Interviewer: The target is a RimJ/RimL family protein N-acetyltransferase: MIRTELLAAVPTLRSPRLLLRPMGPQYFPQVWRVLADPELARLTGTHHRFTEQQVRDHLARVGTDRTRADWAIVRKEDNSFLGEVVLDELDEPNGSMNYRISLRETKICGQGYGTEAGRAVVNFGLAVLGLHRISLEVFSFNERAMASYRKLGFRPEGVLREALCWEGRRYDAHLMAVLASDLVDSPADSAVDSAVGGTATPAPDIDTAAATTEPVPGGTRS

The starting design is a 65-residue minibinder: MSLLERVVAALAPDGEPEYLVSVERGDVYEVVVRIHFPRENVSRIYRLRFIFRRGRLVKLVVERL

Predicted starting complex, target first:
């Protein structure tokens, strides 16, 4: 069953180098700068220009929209905003969501942050939220994204021929998906092809000093 | 040895853990771990939910996926 309460109150996700924090209005300056990047518009096939108010309104609503979960990708080392990663378009009867990710600029790409963030979100969606399926669409010229998605276990499902018109040229959109059963049947994953983007990590830092304490007597109301 | 590592060692003394995702929401901390059992050459996925109150663990839920 899908734990839709986690979409109403999106949790923070942790990976070795990243915190994926719930997206919100506090990230407006960073999101606005990313949306102004024409290379990102090209990579996502985005023809629309968003007004400042539309972006602010989106950020104000995103935390209470039960059909999506949006995260700011934050690097632990320096608290810098690297981009966003999103599960949206919840199809609850079929147990599926759409996935997308955008990093703020090319100098961050190639360091495995996108794959690391994506792995956290895919594992959250399939193993914690309870999705059966996560899918995405990627344009044929975005080779870096396709390579990252393959590392995350996404498999091709088809091609939407000439789905994008961009600057007078037509490009295919590739459909890819990953299933909950792929987690159970996953061979040793491809984490070793990235020095910092793998899923094999040391134990997370959850030890808060209460280690080994026996449970306190229950007074909790449910 | 951390609390998480002790729990994983109890689940699988000879297992090789791979931590897939950590989820934090207030006093609740969830970890998904894939444990490879070399003798059987199989992997299993567990979801561990640690529930804290005032910094103390009050409940641990272990679920095999």

Where do they meet?

Designer: The binder's second strand pairs with target T12 and R14. Binder V21 sits against a helix carrying target A120, N123 and F124, while binder L4 and Y19 meet the stretch around target P204. All structures and binding changes here are computed predictions, not laboratory measurements.

Interviewer: Taking the start as the reference, the best design so far, what does the binder edit S22V do?

Designer: It is predicted to improve binding and becomes the reference. Valine keeps serine's backbone hydrogen bond to target R14 and contact with target P204, and adds packing against that arginine as the pose shifts. Its branched side chain probably suits the strand.

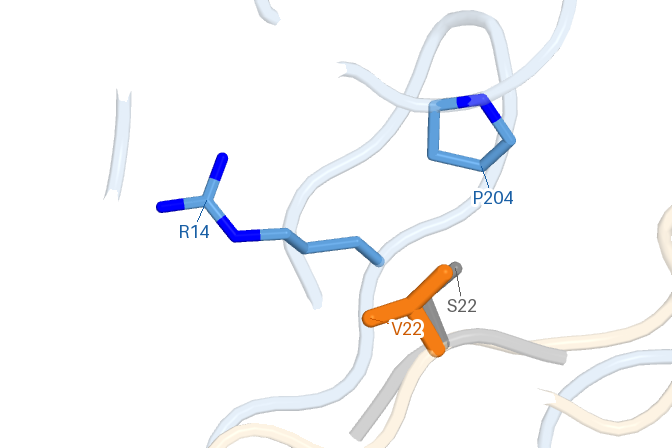
S22V beside target R14 and P204, with the old side chain gray, the new one orange and target residues blue. In every panel, a dashed line is a polar contact in that particular model; the description keeps to bonds found in a majority of the models.

Interviewer: What about L4M, Y19I and R25P?

Designer: A large predicted loss. All three positions lose their hold, including contacts with target P204, I206 and L6. Proline may disturb the pairing strand, but the effects cannot be separated.

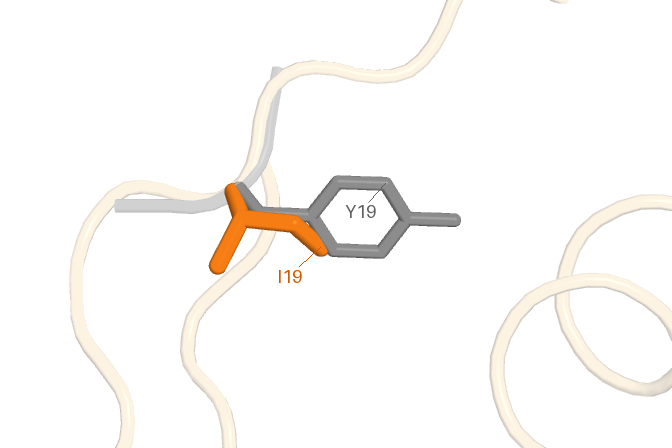
Y19I, with the old binder laid onto the new pose.

Interviewer: And E24T alone?

Designer: It is predicted to be harmful. The backbone bond to target T12 survives, but the salt bridge to target R14 goes, suggesting that the negative charge matters.

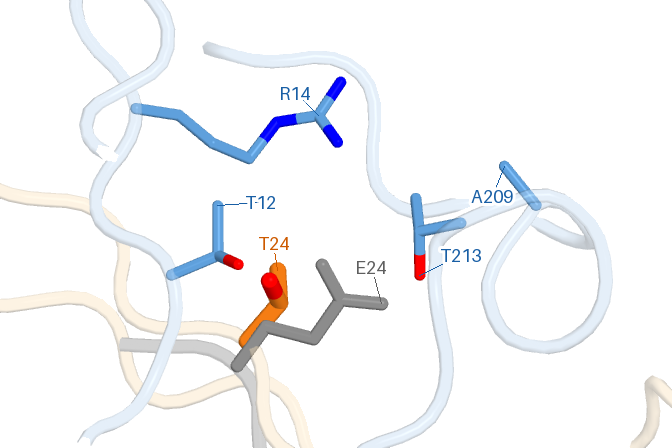
E24T near target T12 and R14.

Interviewer: How does the mutant with R25Y, R53E and L57A fare?

Designer: It is expected to be a stronger binder, and all three edits carry forward. Tyrosine still lies against target L6 and P11, and replaces a like-charge encounter with target R3 by a hydrogen bond. Binder P17 and Y19 also gain backbone bonds to target T201. The other edited positions make no lasting contact, so R25Y is a plausible but unproven cause.

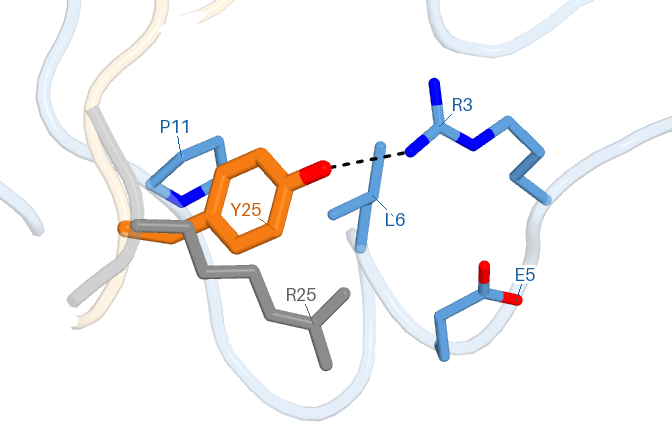
R25Y among target R3, L6 and P11.

Interviewer: V21L, E24R and H36R?

Designer: They are predicted to impair binding severely. The pose shifts, leucine trades target L13 for F124, and position 24 loses its backbone bond to target T12. Arginine there may be repelled by target R14.

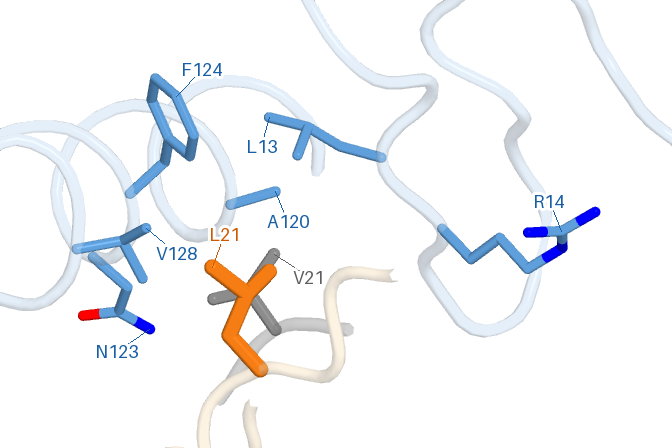
V21L with target L13, A120, N123 and F124.

Interviewer: Suppose V21L and H36R come with I45V instead.

Designer: That is also predicted to be strongly deleterious, even with binder E24 intact. Leucine makes the same trade, position 45 moves from target L183 to V184, and the bonds to target T201 disappear. Leucine may be too bulky for its niche.

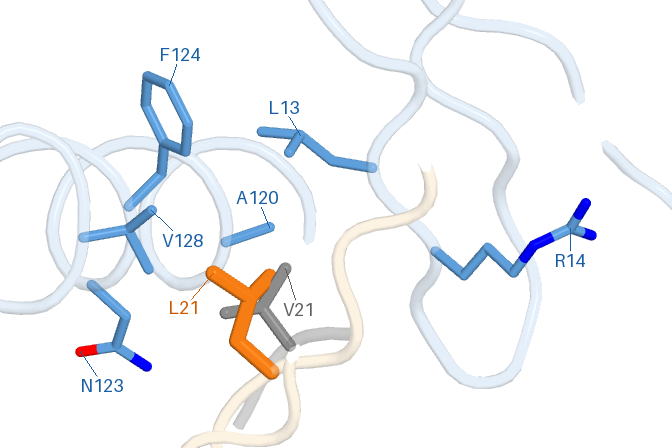
V21L facing target A120, N123 and F124.

Interviewer: What of E16R, Y29V and H36Y?

Designer: They are predicted to be neutral, so the reference stays. Valine reaches target I206 as tyrosine does, and binder Y36 settles against target A188, while binder P17 loses its backbone bond.

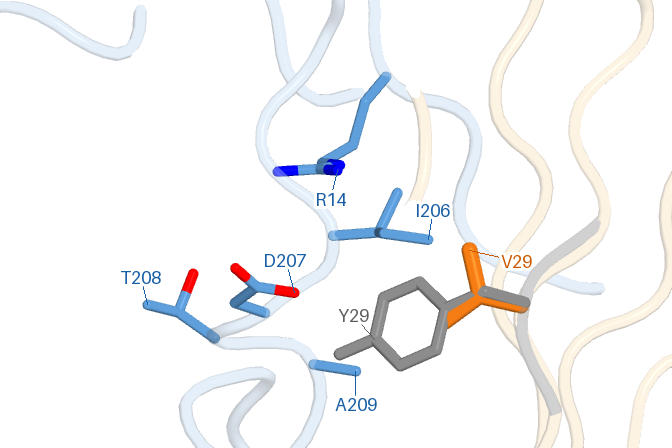
Y29V near target R14 and I206.

Interviewer: And the mutant with E16D, Y19R and L65A?

Designer: It is expected to be a weaker binder. Binder Y19 lies along target T201 to P204, a stretch that arginine only grazes, and alanine gives up leucine's contact with target A127. Losing either nonpolar surface could contribute.

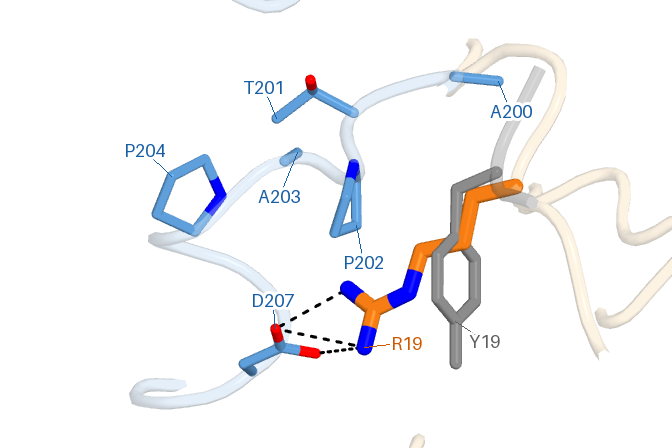
Y19R alongside target T201 to P204.

Interviewer: P17H, Y29N and N41L?

Designer: The predicted loss is large. In the reference, binder P17 bonds to target T201 and binder Y29 rests on target I206. The mutant cannot be placed reliably, so there are no new contacts to interpret.

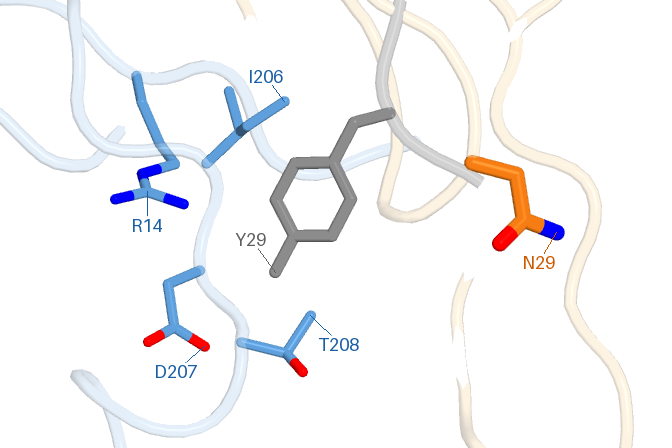
Y29N laid onto the earlier pose, near target R14 and I206.

Interviewer: What does P17S do by itself?

Designer: It is predicted to be harmless, but is not kept. The bond to target T201 runs through the backbone, which serine supplies too.

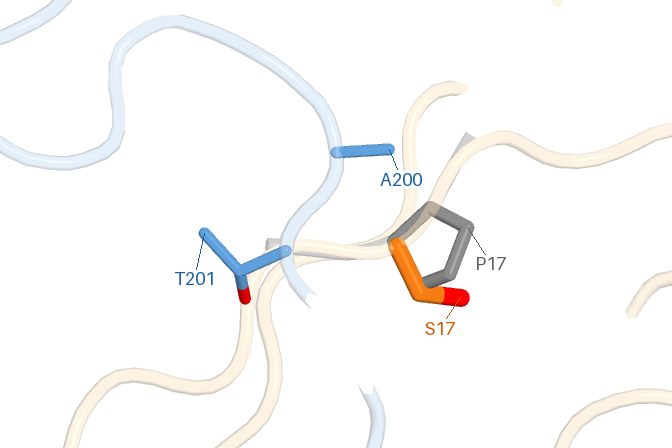
P17S beside target A200 and T201.

Interviewer: How about pairing Y29V with I45V?

Designer: A predicted gain, and the new reference. The smaller side chains still touch target I206 and L183, respectively, so the contacts don't explain the improvement.

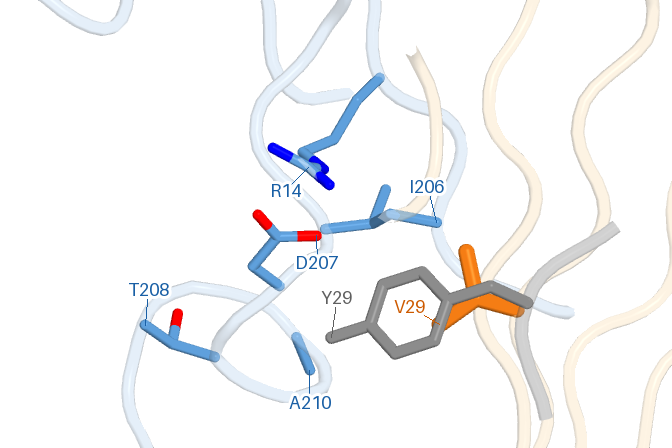
Y29V with target R14 and I206.

Interviewer: Then L3M, L4F and V22L?

Designer: Together they are predicted to be deleterious. The pose shifts, positions 4 and 22 both leave target P204, and binder F50 leaves target I206. Larger side chains may fit this patch poorly.

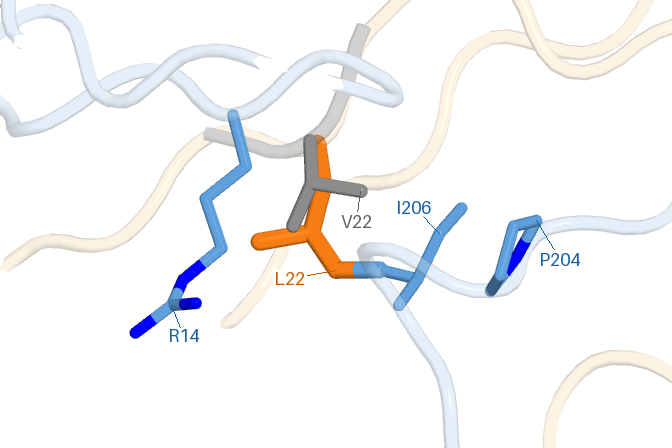
V22L among target R14, P204 and I206.

Interviewer: What happens with V21L and E24D?

Designer: This mutant is expected to be a much weaker binder. Aspartate retains the backbone bond and salt bridge, and leucine adds contact with target F124, though binder Y25 loses its bond to target R3. That hardly explains so large a drop, but every mutant containing V21L fares badly, which suggests a size limit.

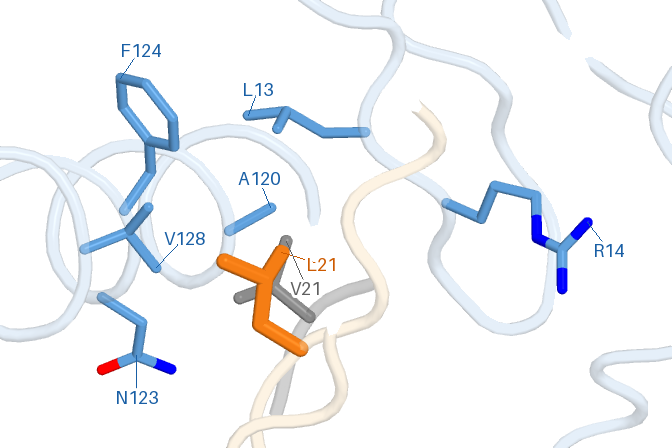
V21L near target L13, N123 and F124.

Interviewer: And V21H with Y25M?

Designer: The pair is predicted to be very harmful, and no dependable pose emerges. Histidine puts a polar ring where valine meets target L13 and A120, and methionine lacks tyrosine's hydroxyl for bonding to target R3. Either could matter.

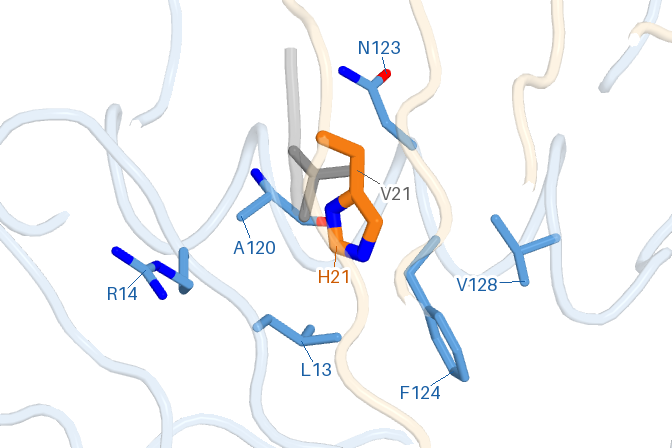
V21H with target L13, A120 and F124.

Interviewer: V22G, E24S and Y25R?

Designer: They bring a large predicted loss. Strand pairing persists, but glycine loses valine's packing, serine reduces the salt bridge with target R14 to a hydrogen bond, and arginine drops the contacts with target R3 and P11. Backbone pairing alone seems insufficient.

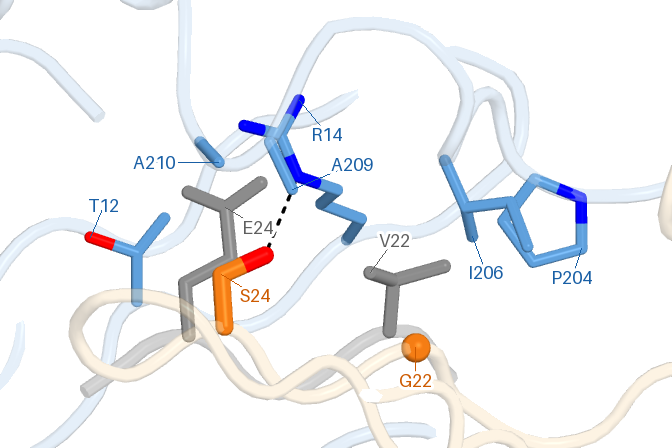
E24S and V22G near target T12, R14 and P204.

Interviewer: How does the mutant with E16R, V32P and S43T compare?

Designer: It is predicted to be beneficial and becomes the reference. Proline keeps contact with target A127 and adds V128, threonine reaches target V184, and arginine merely brushes target S194. Binder R47 also gains a hydrogen bond to the backbone of target V128. A closer fit against these helices may be responsible, though no edit is isolated.

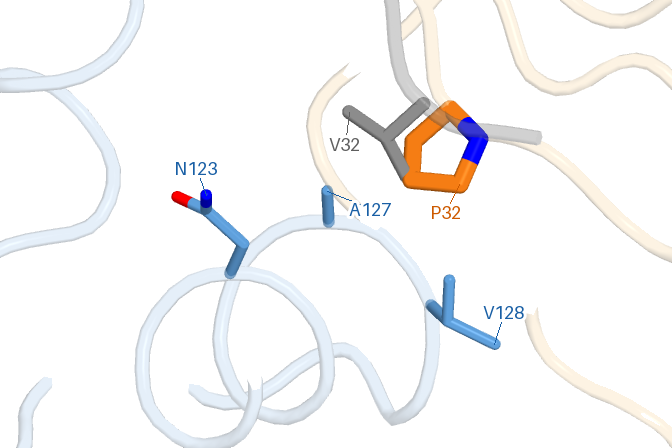
V32P beside target N123, A127 and V128.

Interviewer: What about R16L?

Designer: It is predicted to be neutral, and arginine stays. Leucine only skims target A195 and T199, so neither side chain appears to contribute much.

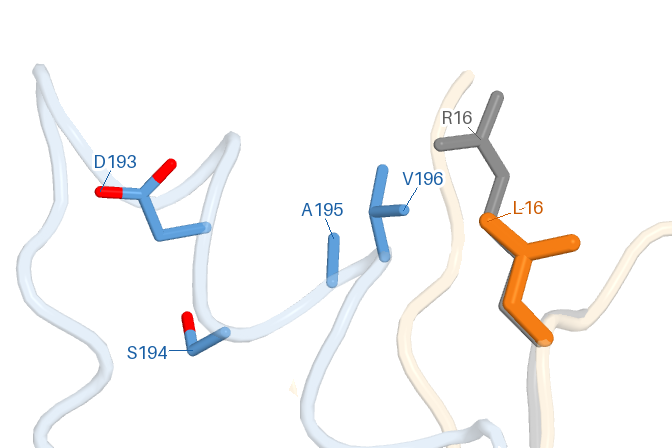
R16L near target S194 and A195.

Interviewer: And R34M with R47Y?

Designer: They are predicted to impair binding greatly. The arginines' hydrogen bonds to the backbones of target L183 and V128 vanish, and the pose shifts. Methionine finds target V196 and tyrosine bonds to target R3, but these apparently cannot compensate.

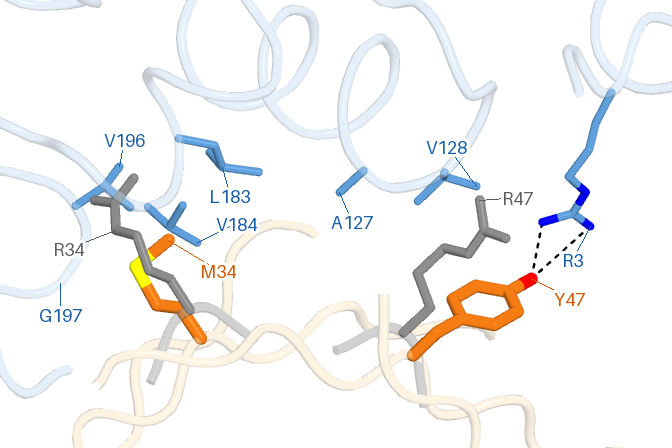
R47Y and R34M with target R3, V128, L183 and V196.

Interviewer: Which design is best overall?

Designer: The one carrying E16R, S22V, R25Y, Y29V, V32P, S43T, I45V, R53E and L57A. It has a confidently modelled interface and is expected to be a much stronger binder than the start.

Its sequence is: MSLLERVVAALAPDGRPEYLVVVEYGDVVEVPVRIHFPRENVTRVYRLRFIFERGRAVKLVVERL

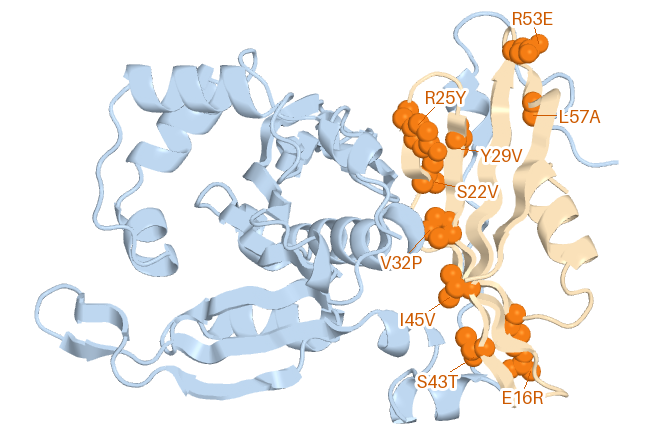
The final complex, with the target pale blue, the binder pale orange and side chains that differ from the start as orange spheres.

Interviewer: So what does this target want from a binder?

Designer: The predictions favor a strand paired with target T12 and R14, with valine at binder position 22 for packing and glutamate at 24 for the salt bridge. Single edits support both choices.

The rest comes from combined edits and is less certain. It favors a compact valine at 21, tyrosine at 25 beside target R3, and binder L4 and Y19 covering the surface around target P204. Small side chains at binder positions 29, 32 and 43 meet nonpolar patches, while binder R34 and R47 donate hydrogen bonds to the target backbone. Binder positions 16 and 17 tolerate some change.

The predictions argue against adding bulk at binder positions 21 or 22, removing the charge at 24, stripping the rings from 19 or 25, or replacing both backbone-binding arginines.